Editing a minibinder against D,D-heptose 1,7-bisphosphate phosphatase

The target is D,D-heptose 1,7-bisphosphate phosphatase from Eubacteriales.

Target sequence: MKVVFLDRDGTIIEDYPDEKWGEVKTPVFLNGAIHTLKRLRESNYEIIILTNQYIINQGIISLEQYYEFTRRLVNILLDNDIVLKDIFFCPHTKEEGCKCYKPKPGLFEQATLKYPNIDLDESLLVGDSFCDIELGNRVGIKTYGINIKSDQFEYIEIESLQKLTDLLDLKEINIK

Starting minibinder sequence: MEDDFLKWFAKMFRDDVKKLENEEEYEKLYDEMKHMLRLFRPDKSEEEIEELAEEVGKDLREIFEERIKKQ

A model of the two together, with the target as the first chain:
Amino acid sequence: MKVVFLDRDGTIIEDYPDEKWGEVKTPVFLNGAIHTLKRLRESNYEIIILTNQYIINQGIISLEQYYEFTRRLVNILLDNDIVLKDIFFCPHTKEEGCKCYKPKPGLFEQATLKYPNIDLDESLLVGDSFCDIELGNRVGIKTYGINIKSDQFEYIEIESLQKLTDLLDLKEINIK
Amino acid sequence: MEDDFLKWFAKMFRDDVKKLENEEEYEKLYDEMKHMLRLFRPDKSEEEIEELAEEVGKDLREIFEERIKKQ
Repeated sequence: MKVVFLDRDGTIIEDYPDEKWGEVKTPVFLNGAIHTLKRLRESNYEIIILTNQYIINQGIISLEQYYEFTRRLVNILLDNDIVLKDIFFCPHTKEEGCKCYKPKPGLFEQATLKYPNIDLDESLLVGDSFCDIELGNRVGIKTYGINIKSDQFEYIEIESLQKLTDLLDLKEINIK
Repeated sequence: MEDDFLKWFAKMFRDDVKKLENEEEYEKLYDEMKHMLRLFRPDKSEEEIEELAEEVGKDLREIFEERIKKQ
């Protein structure tokens, strides 16, 4: 199966300063994100979210608040006929020394272990943070960075998730 | 423990089940619950998810059946 690995905050939905997350009850989808996710599903991409959620173990939000927010996000996607394949999240702070805090590959490895039929050559990773670009390079997957400037890593810079629809349209034309 | 997680997880859906009016709405909620369980527990196999969903579903079904009897 081919997969789009996505960061959540700043990629699919609006991001906020850490201290504001306790007040955010409902996800606000970025412009064009829902449309792009629909197009990815129509093109037979499975969608997997890989997200750092260190504010959980910092105590800014509880695990229950994370799950309630996640349920709202998932229900909005389902109302738009978008079914996520999976969500892998890291609740740890950097100081805890886990293996899953991006750019460490633990979240990606959990996904590939659970889904051994992922075709990495046909898959891609998109994020808006340096940790996402570095993760993509570490694991050897085609990587897109949203409004990121880096000379250390190989990636394709795009201005929004919606840019992927242009790439999907070109593939359809070239196929026939 | 697994039981503590499932009790907490089932609570997330209890108020929604109390609002349901028919079997079709219950089946839709059950499918959404199972999908959510899968996403909350990426550490579980599909077989384990089916077992956990059946366990949560017993609690939700009981609440739904009692809800409908009052109508």

Every structure and every effect on binding described here is computed, not measured.

1. With the edit p.Arg38His in its second helix, the binder is predicted to bind much more tightly than the starting design, the initial reference. Arg38 only grazes target Asp86, whereas His38 forms a hydrogen bond to the backbone of target Lys85. A compact polar ring probably suits this loop better than a long, flexible side chain. This design becomes the reference.

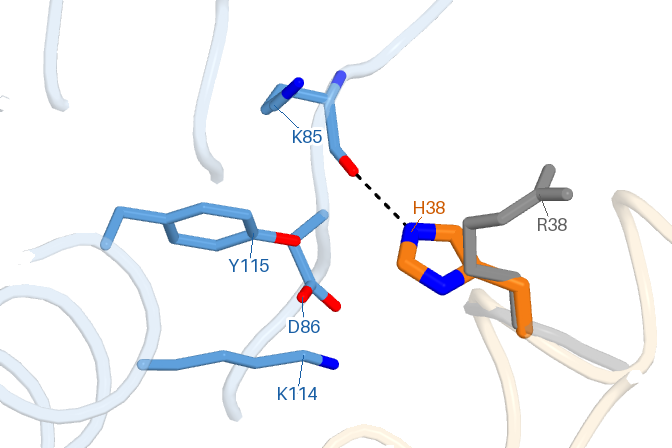
The p.Arg38His edit beside target Lys85, Asp86, Lys114 and Tyr115, with the old side chain gray, the new one orange and target residues blue. Throughout, dashed lines are the polar contacts of just the one model drawn; a bond that most other predictions lack is treated as absent in the text.

2. Combining p.Phe13Ile and p.Met36Ile makes predicted affinity much lower. In the first helix, Phe13 rests against target Arg71, but Ile13 has no lasting target contact. Ile36 keeps methionine's contact with Arg71 and loses the one with target Val74, while binder Phe40 picks up Arg71. The design cannot separate the two edits, and neither is kept.

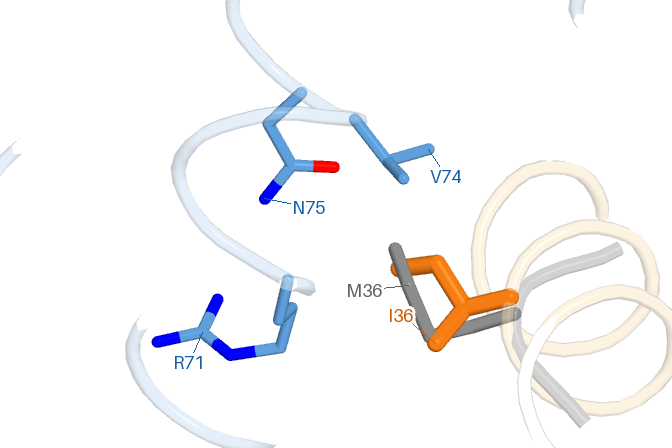
The p.Met36Ile edit with target Arg71, Val74 and Asn75.

3. A design carrying p.Phe40Met and p.Gln71Asn is predicted to bind more weakly. Phe40, in the second helix, lies against target Tyr67 and Thr70, while Met40 touches Tyr67 and Arg71. Binder position 71, at the chain's end, makes no steady contact in either form. A flexible methionine may fill the space by Thr70 less well, though its effect is not isolated. The reference stands.

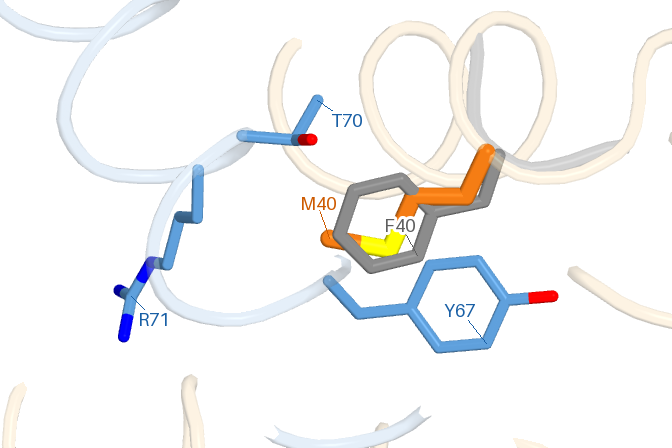
The p.Phe40Met edit with target Tyr67, Thr70 and Arg71.

4. For p.Phe13Trp with p.Leu39Met, predicted affinity is far lower. In the reference, Phe13 meets target Arg71, and Leu39 nestles among target Val74, Leu84, Asp86 and Ile87. The edited binder cannot be placed reliably, so its contacts are unknown. Either the larger ring or the loss of leucine's branched shape could be responsible, and both edits are dropped.

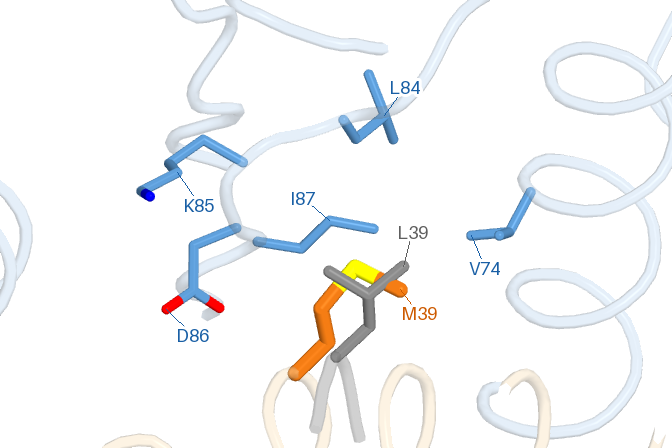
The p.Leu39Met edit with target Val74, Leu84, Lys85, Asp86 and Ile87.

5. The p.Trp8His design is predicted to bind much more weakly. Trp8, in the first helix, spans target Glu64 and Tyr67. His8 touches Glu64 and forms a hydrogen bond with it, but no longer reaches Tyr67. The new bond apparently does not repay the lost aromatic packing, so Trp8 stays.

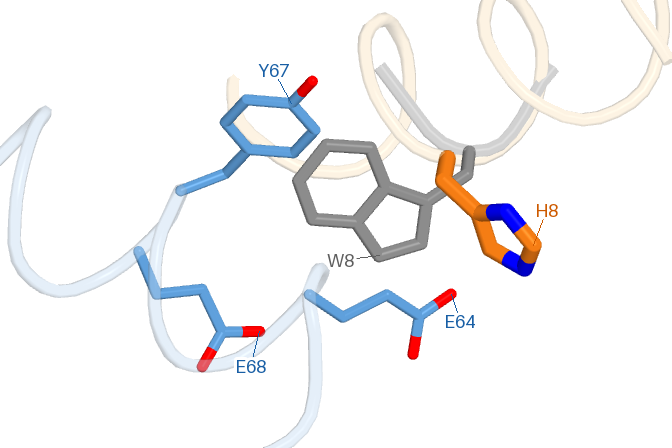
The p.Trp8His edit with target Glu64, Tyr67 and Glu68.

6. With p.Tyr26Trp, in the second helix, predicted affinity is much lower. Neither tyrosine nor tryptophan makes a steady contact with the target here, so the contacts do not explain the result. The edit is set aside.

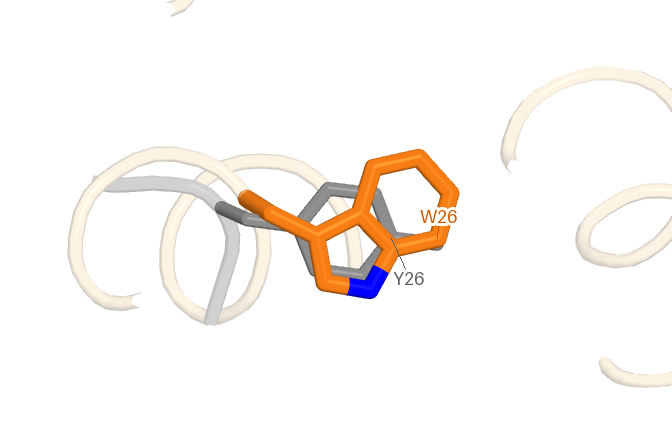
The p.Tyr26Trp edit, with no target residue near enough to draw.

7. The edit p.Phe40Leu leaves predicted affinity about the same. Leu40 covers target Tyr67 and Thr70 as phenylalanine does, suggesting that this spot needs hydrophobic bulk more than an aromatic ring. Elsewhere, binder Trp8 and His35 gain contacts while Met12 and Phe13 lose some. The reference keeps Phe40.

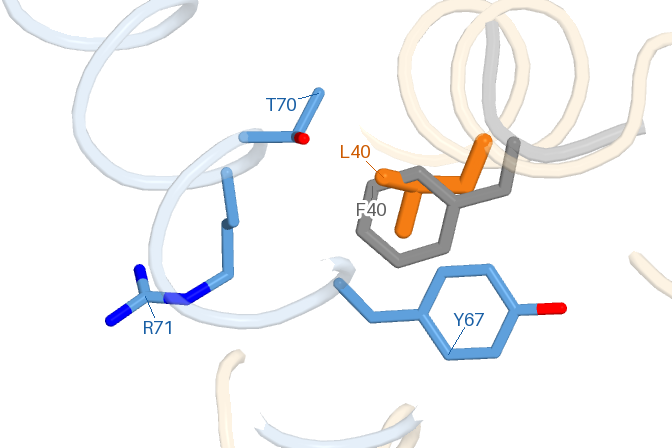
The p.Phe40Leu edit with target Tyr67, Thr70 and Arg71.

8. Together, p.Glu32Arg and p.Pro42Met give a design predicted to bind more weakly. Glu32, in the second helix, merely brushes target Leu78. Arg32 lies against it, forms a hydrogen bond with target Asn75 and makes a salt bridge with target Asp79. In the loop after that helix, Met42 retains proline's contact with target Phe88 and its backbone hydrogen bond to target Lys114, and adds target Phe89. These gains do not explain the decline, though losing proline's rigidity may contribute. The pair is not kept.

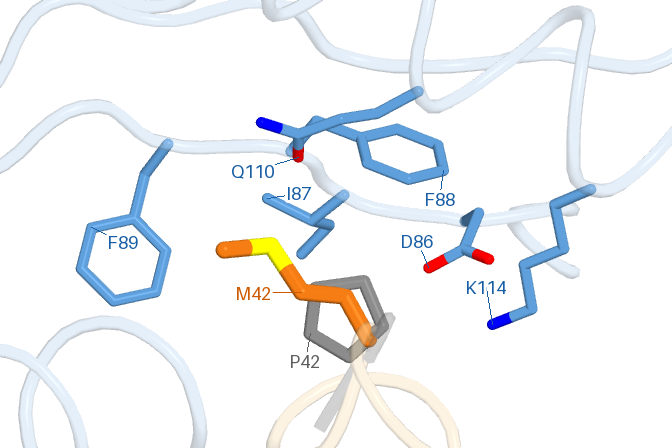
The p.Pro42Met edit with target Asp86, Ile87, Phe88, Phe89, Gln110 and Lys114.

9. When p.Trp8His accompanies p.Glu32Arg, predicted affinity is essentially unchanged. His8 touches target Glu64 and again misses Tyr67, while Arg32 again engages target Asn75, Leu78 and Asp79. Since p.Trp8His alone is very costly in design 5, Arg32 appears to compensate, plausibly by putting a positive charge in place of a negative one near Asp79. The reference remains design 1.

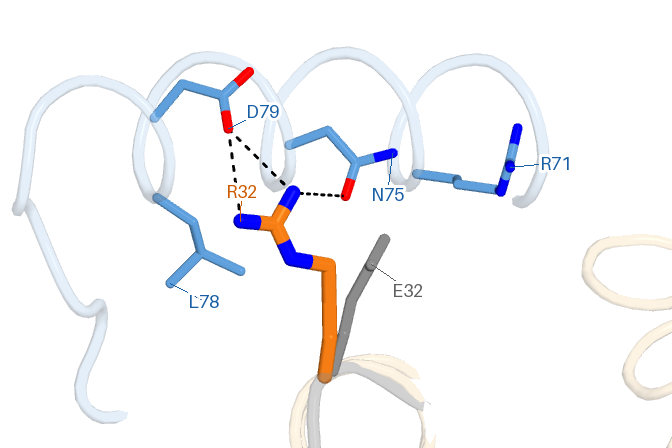
The p.Glu32Arg edit with target Arg71, Asn75, Leu78 and Asp79.

10. With p.Asp16Thr, the binder is predicted to bind far more weakly. Asp16, in the first helix, forms a salt bridge with target Arg71, which neutral threonine cannot supply. No dependable binding pose emerges for the variant, suggesting that the charge pair helps anchor the binder. Asp16 is retained.

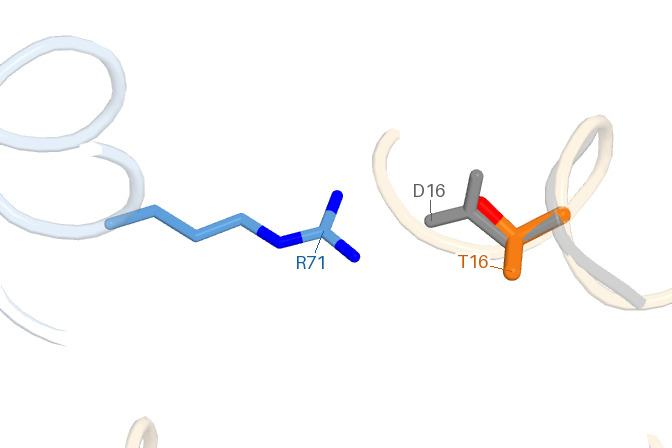
The p.Asp16Thr edit beside target Arg71, with the variant laid onto the reference pose.

11. Predicted affinity for p.His38Trp is much lower. Trp38 preserves the hydrogen bond to the backbone of target Lys85, lies against target Lys114 and Tyr115, and forms a hydrogen bond with Tyr115. However, binder Leu39 loses target Leu84, Met12 loses target Glu68, and Pro42 loses its backbone bond to Lys114. The bulky ring seems to win its contacts at the expense of others, and His38 stays.

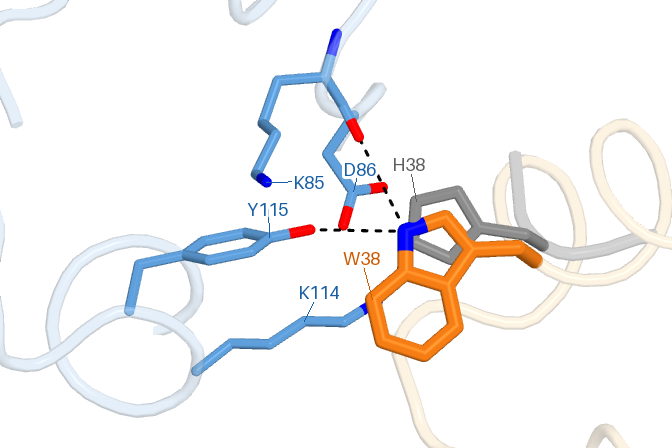
The p.His38Trp edit with target Lys85, Asp86, Lys114 and Tyr115.

12. The pair p.His35Arg and p.His38Val is predicted to bind much more weakly. In the reference, these second-helix histidines rest on target Leu78 and bond to the backbone of target Lys85, respectively. The variant's placement is too uncertain to assign contacts. Valine's side chain cannot form a hydrogen bond, but Arg35 may also be at fault. Both histidines are kept.

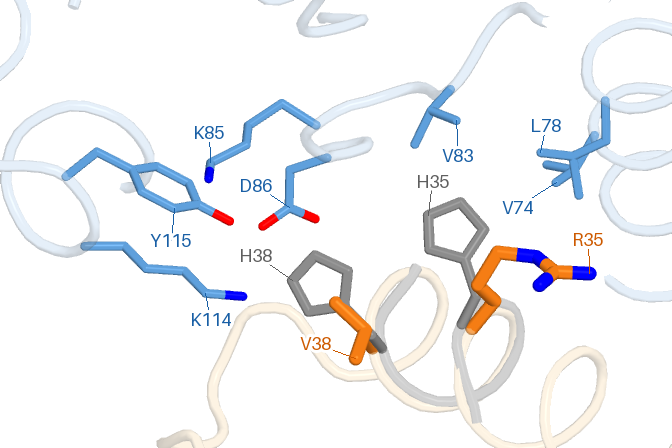
The p.His35Arg and p.His38Val edits with target Val74, Leu78, Val83, Lys85, Asp86, Lys114 and Tyr115.

13. With p.Glu32Arg and p.Met36Ile, predicted affinity is higher. Where Glu32 hardly reaches the target, Arg32 again contacts Asn75, Leu78 and Asp79. Ile36 holds both of methionine's partners, target Arg71 and Val74, and binder Phe40 adds a contact with Arg71. Design 9 points to Arg32 as a likely contributor, but neither edit is tested alone. Isoleucine's acceptability here also casts suspicion on p.Phe13Ile in design 2. This design becomes the reference.

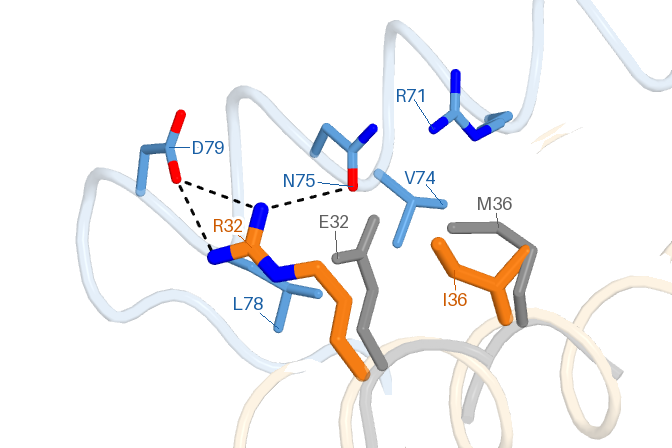
The p.Met36Ile and p.Glu32Arg edits with target Arg71, Val74, Asn75, Leu78 and Asp79.

14. Adding p.Leu6Thr and p.Phe13Thr, both in the first helix, yields a design predicted to bind far more weakly. Position 6 has no steady target contact before or after. Phe13 only skims target Arg71 in this reference, and Thr13 loses even that, yet the whole binder adopts a different pose. Such a small contact hardly accounts for the shift, so the binder's own packing may be disturbed. Neither edit is carried forward.

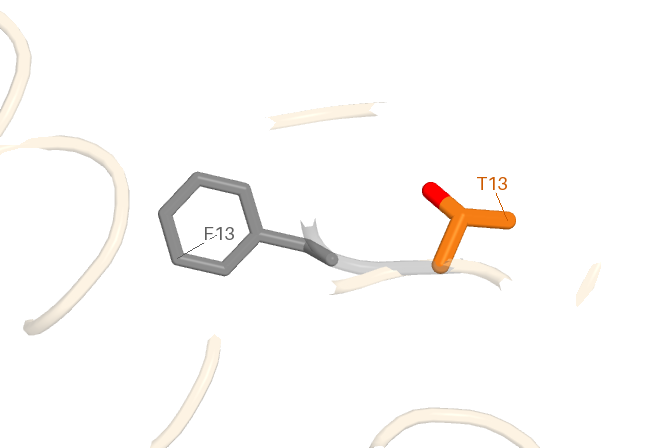
The p.Phe13Thr edit, with the old binder laid onto the new pose and no target residue near enough to draw.

15. On this reference, p.Tyr26Trp leaves predicted affinity roughly unchanged. Position 26 still makes no lasting target contact with either side chain. The contacts cannot explain the contrast with design 6, a warning that an edit's computed effect need not transfer between backgrounds. Tyr26 stays.

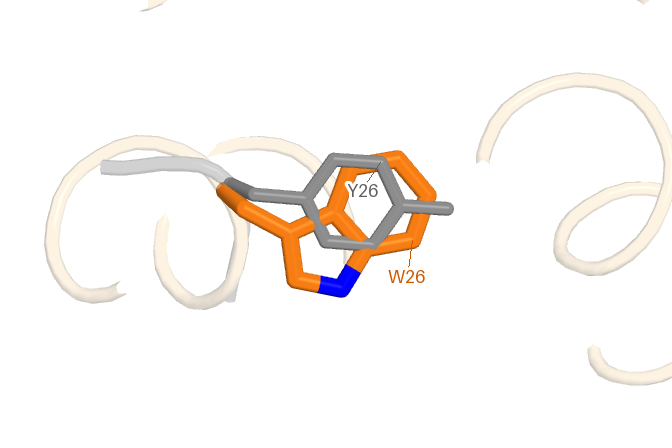
The p.Tyr26Trp edit, with no target residue close enough to show.

16. A design with p.Tyr26Trp and p.Phe40Leu is predicted to bind about as tightly as the reference. Position 26 remains out of contact. Leu40 keeps target Tyr67 and Thr70 but gives up Arg71, while binder Pro42 gains target Ile87 and Met12 loses target Glu68. As in design 7, leucine seems an adequate substitute, and the reference is unchanged.

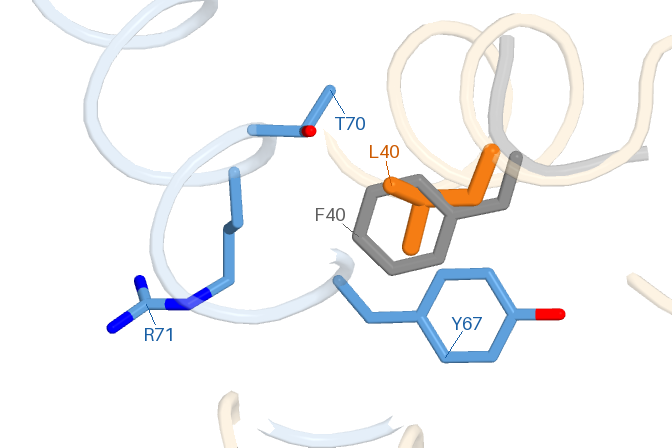
The p.Phe40Leu edit with target Tyr67, Thr70 and Arg71.

17. After p.Glu21Lys and p.Asp31Glu, predicted affinity is much the same. Position 21 sits in a binder loop and position 31 in the second helix, and neither touches the target consistently, before or after. That probably explains why even a charge reversal is tolerated. Neither edit is adopted.

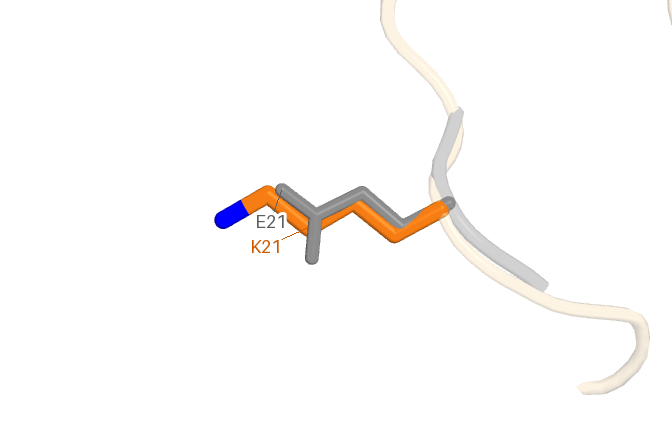
The p.Glu21Lys edit, with no target residue near enough to draw.

18. On its own, p.Phe13Thr is predicted to bind much more weakly. The faint contact with target Arg71 disappears and the pose changes, as in design 14, so this edit suffices without p.Leu6Thr. Phe13 may matter chiefly by supporting the binder's shape, since every design replacing it fares poorly. The reference stands.

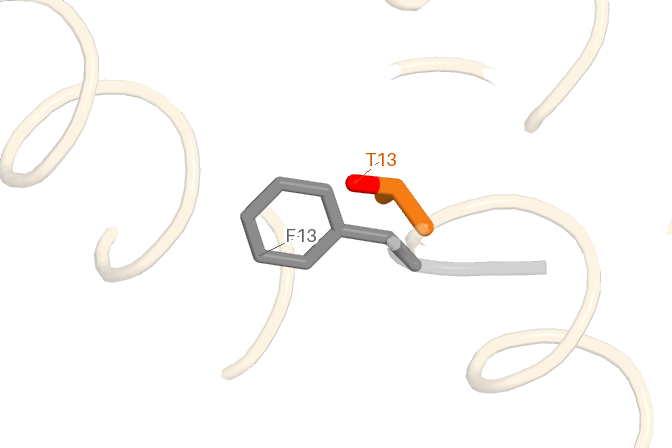
The p.Phe13Thr edit, with the old binder overlaid on the new pose and no target residue close enough to show.

The best overall is design 13, which carries p.Glu32Arg, p.Met36Ile and p.Arg38His. It has a confidently modelled interface and is predicted to bind much more tightly than the starting design.

Final sequence: MEDDFLKWFAKMFRDDVKKLENEEEYEKLYDRMKHILHLFRPDKSEEEIEELAEEVGKDLREIFEERIKKQ

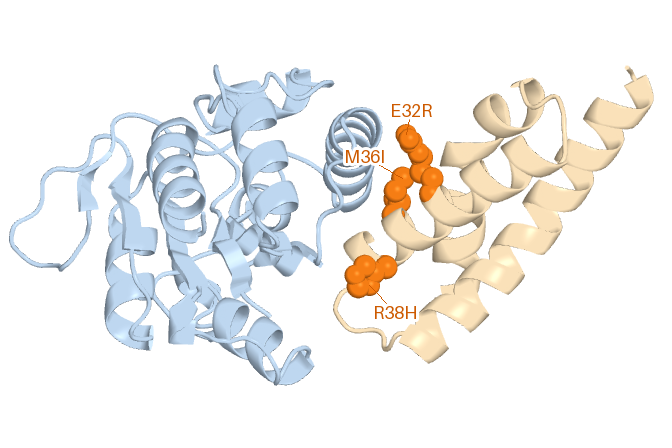
The whole final complex, with the target pale blue, the binder pale orange and side chains that differ from the start as orange spheres.

The predictions favor a binder that covers the target helix from Glu64 to Asp79 with hydrophobic side chains and pairs with its charges. In the binder's first helix, Phe5 and the large ring of Trp8 meet target Tyr67, Met12 lies on target Glu68 and Arg71, and acidic Asp16 pairs with Arg71. In the second, they favor positive Arg32 by target Asp79, His35 on target Leu78, isoleucine or methionine at 36 by target Val74, and phenylalanine or leucine at 40 against target Tyr67 and Thr70.

Along the target's adjoining loop and strand, they favor compact, hydrogen-bonding His38 at the Lys85 backbone and branched Leu39 against Leu84 and Ile87, with binder Pro42 beside Phe88. Support for His35, Leu39 and Pro42 comes only from contacts and paired edits. The predictions argue against replacing Phe13, removing the charge at 16, shrinking Trp8 or putting a bulky ring at 38, even when an edit brings new contacts.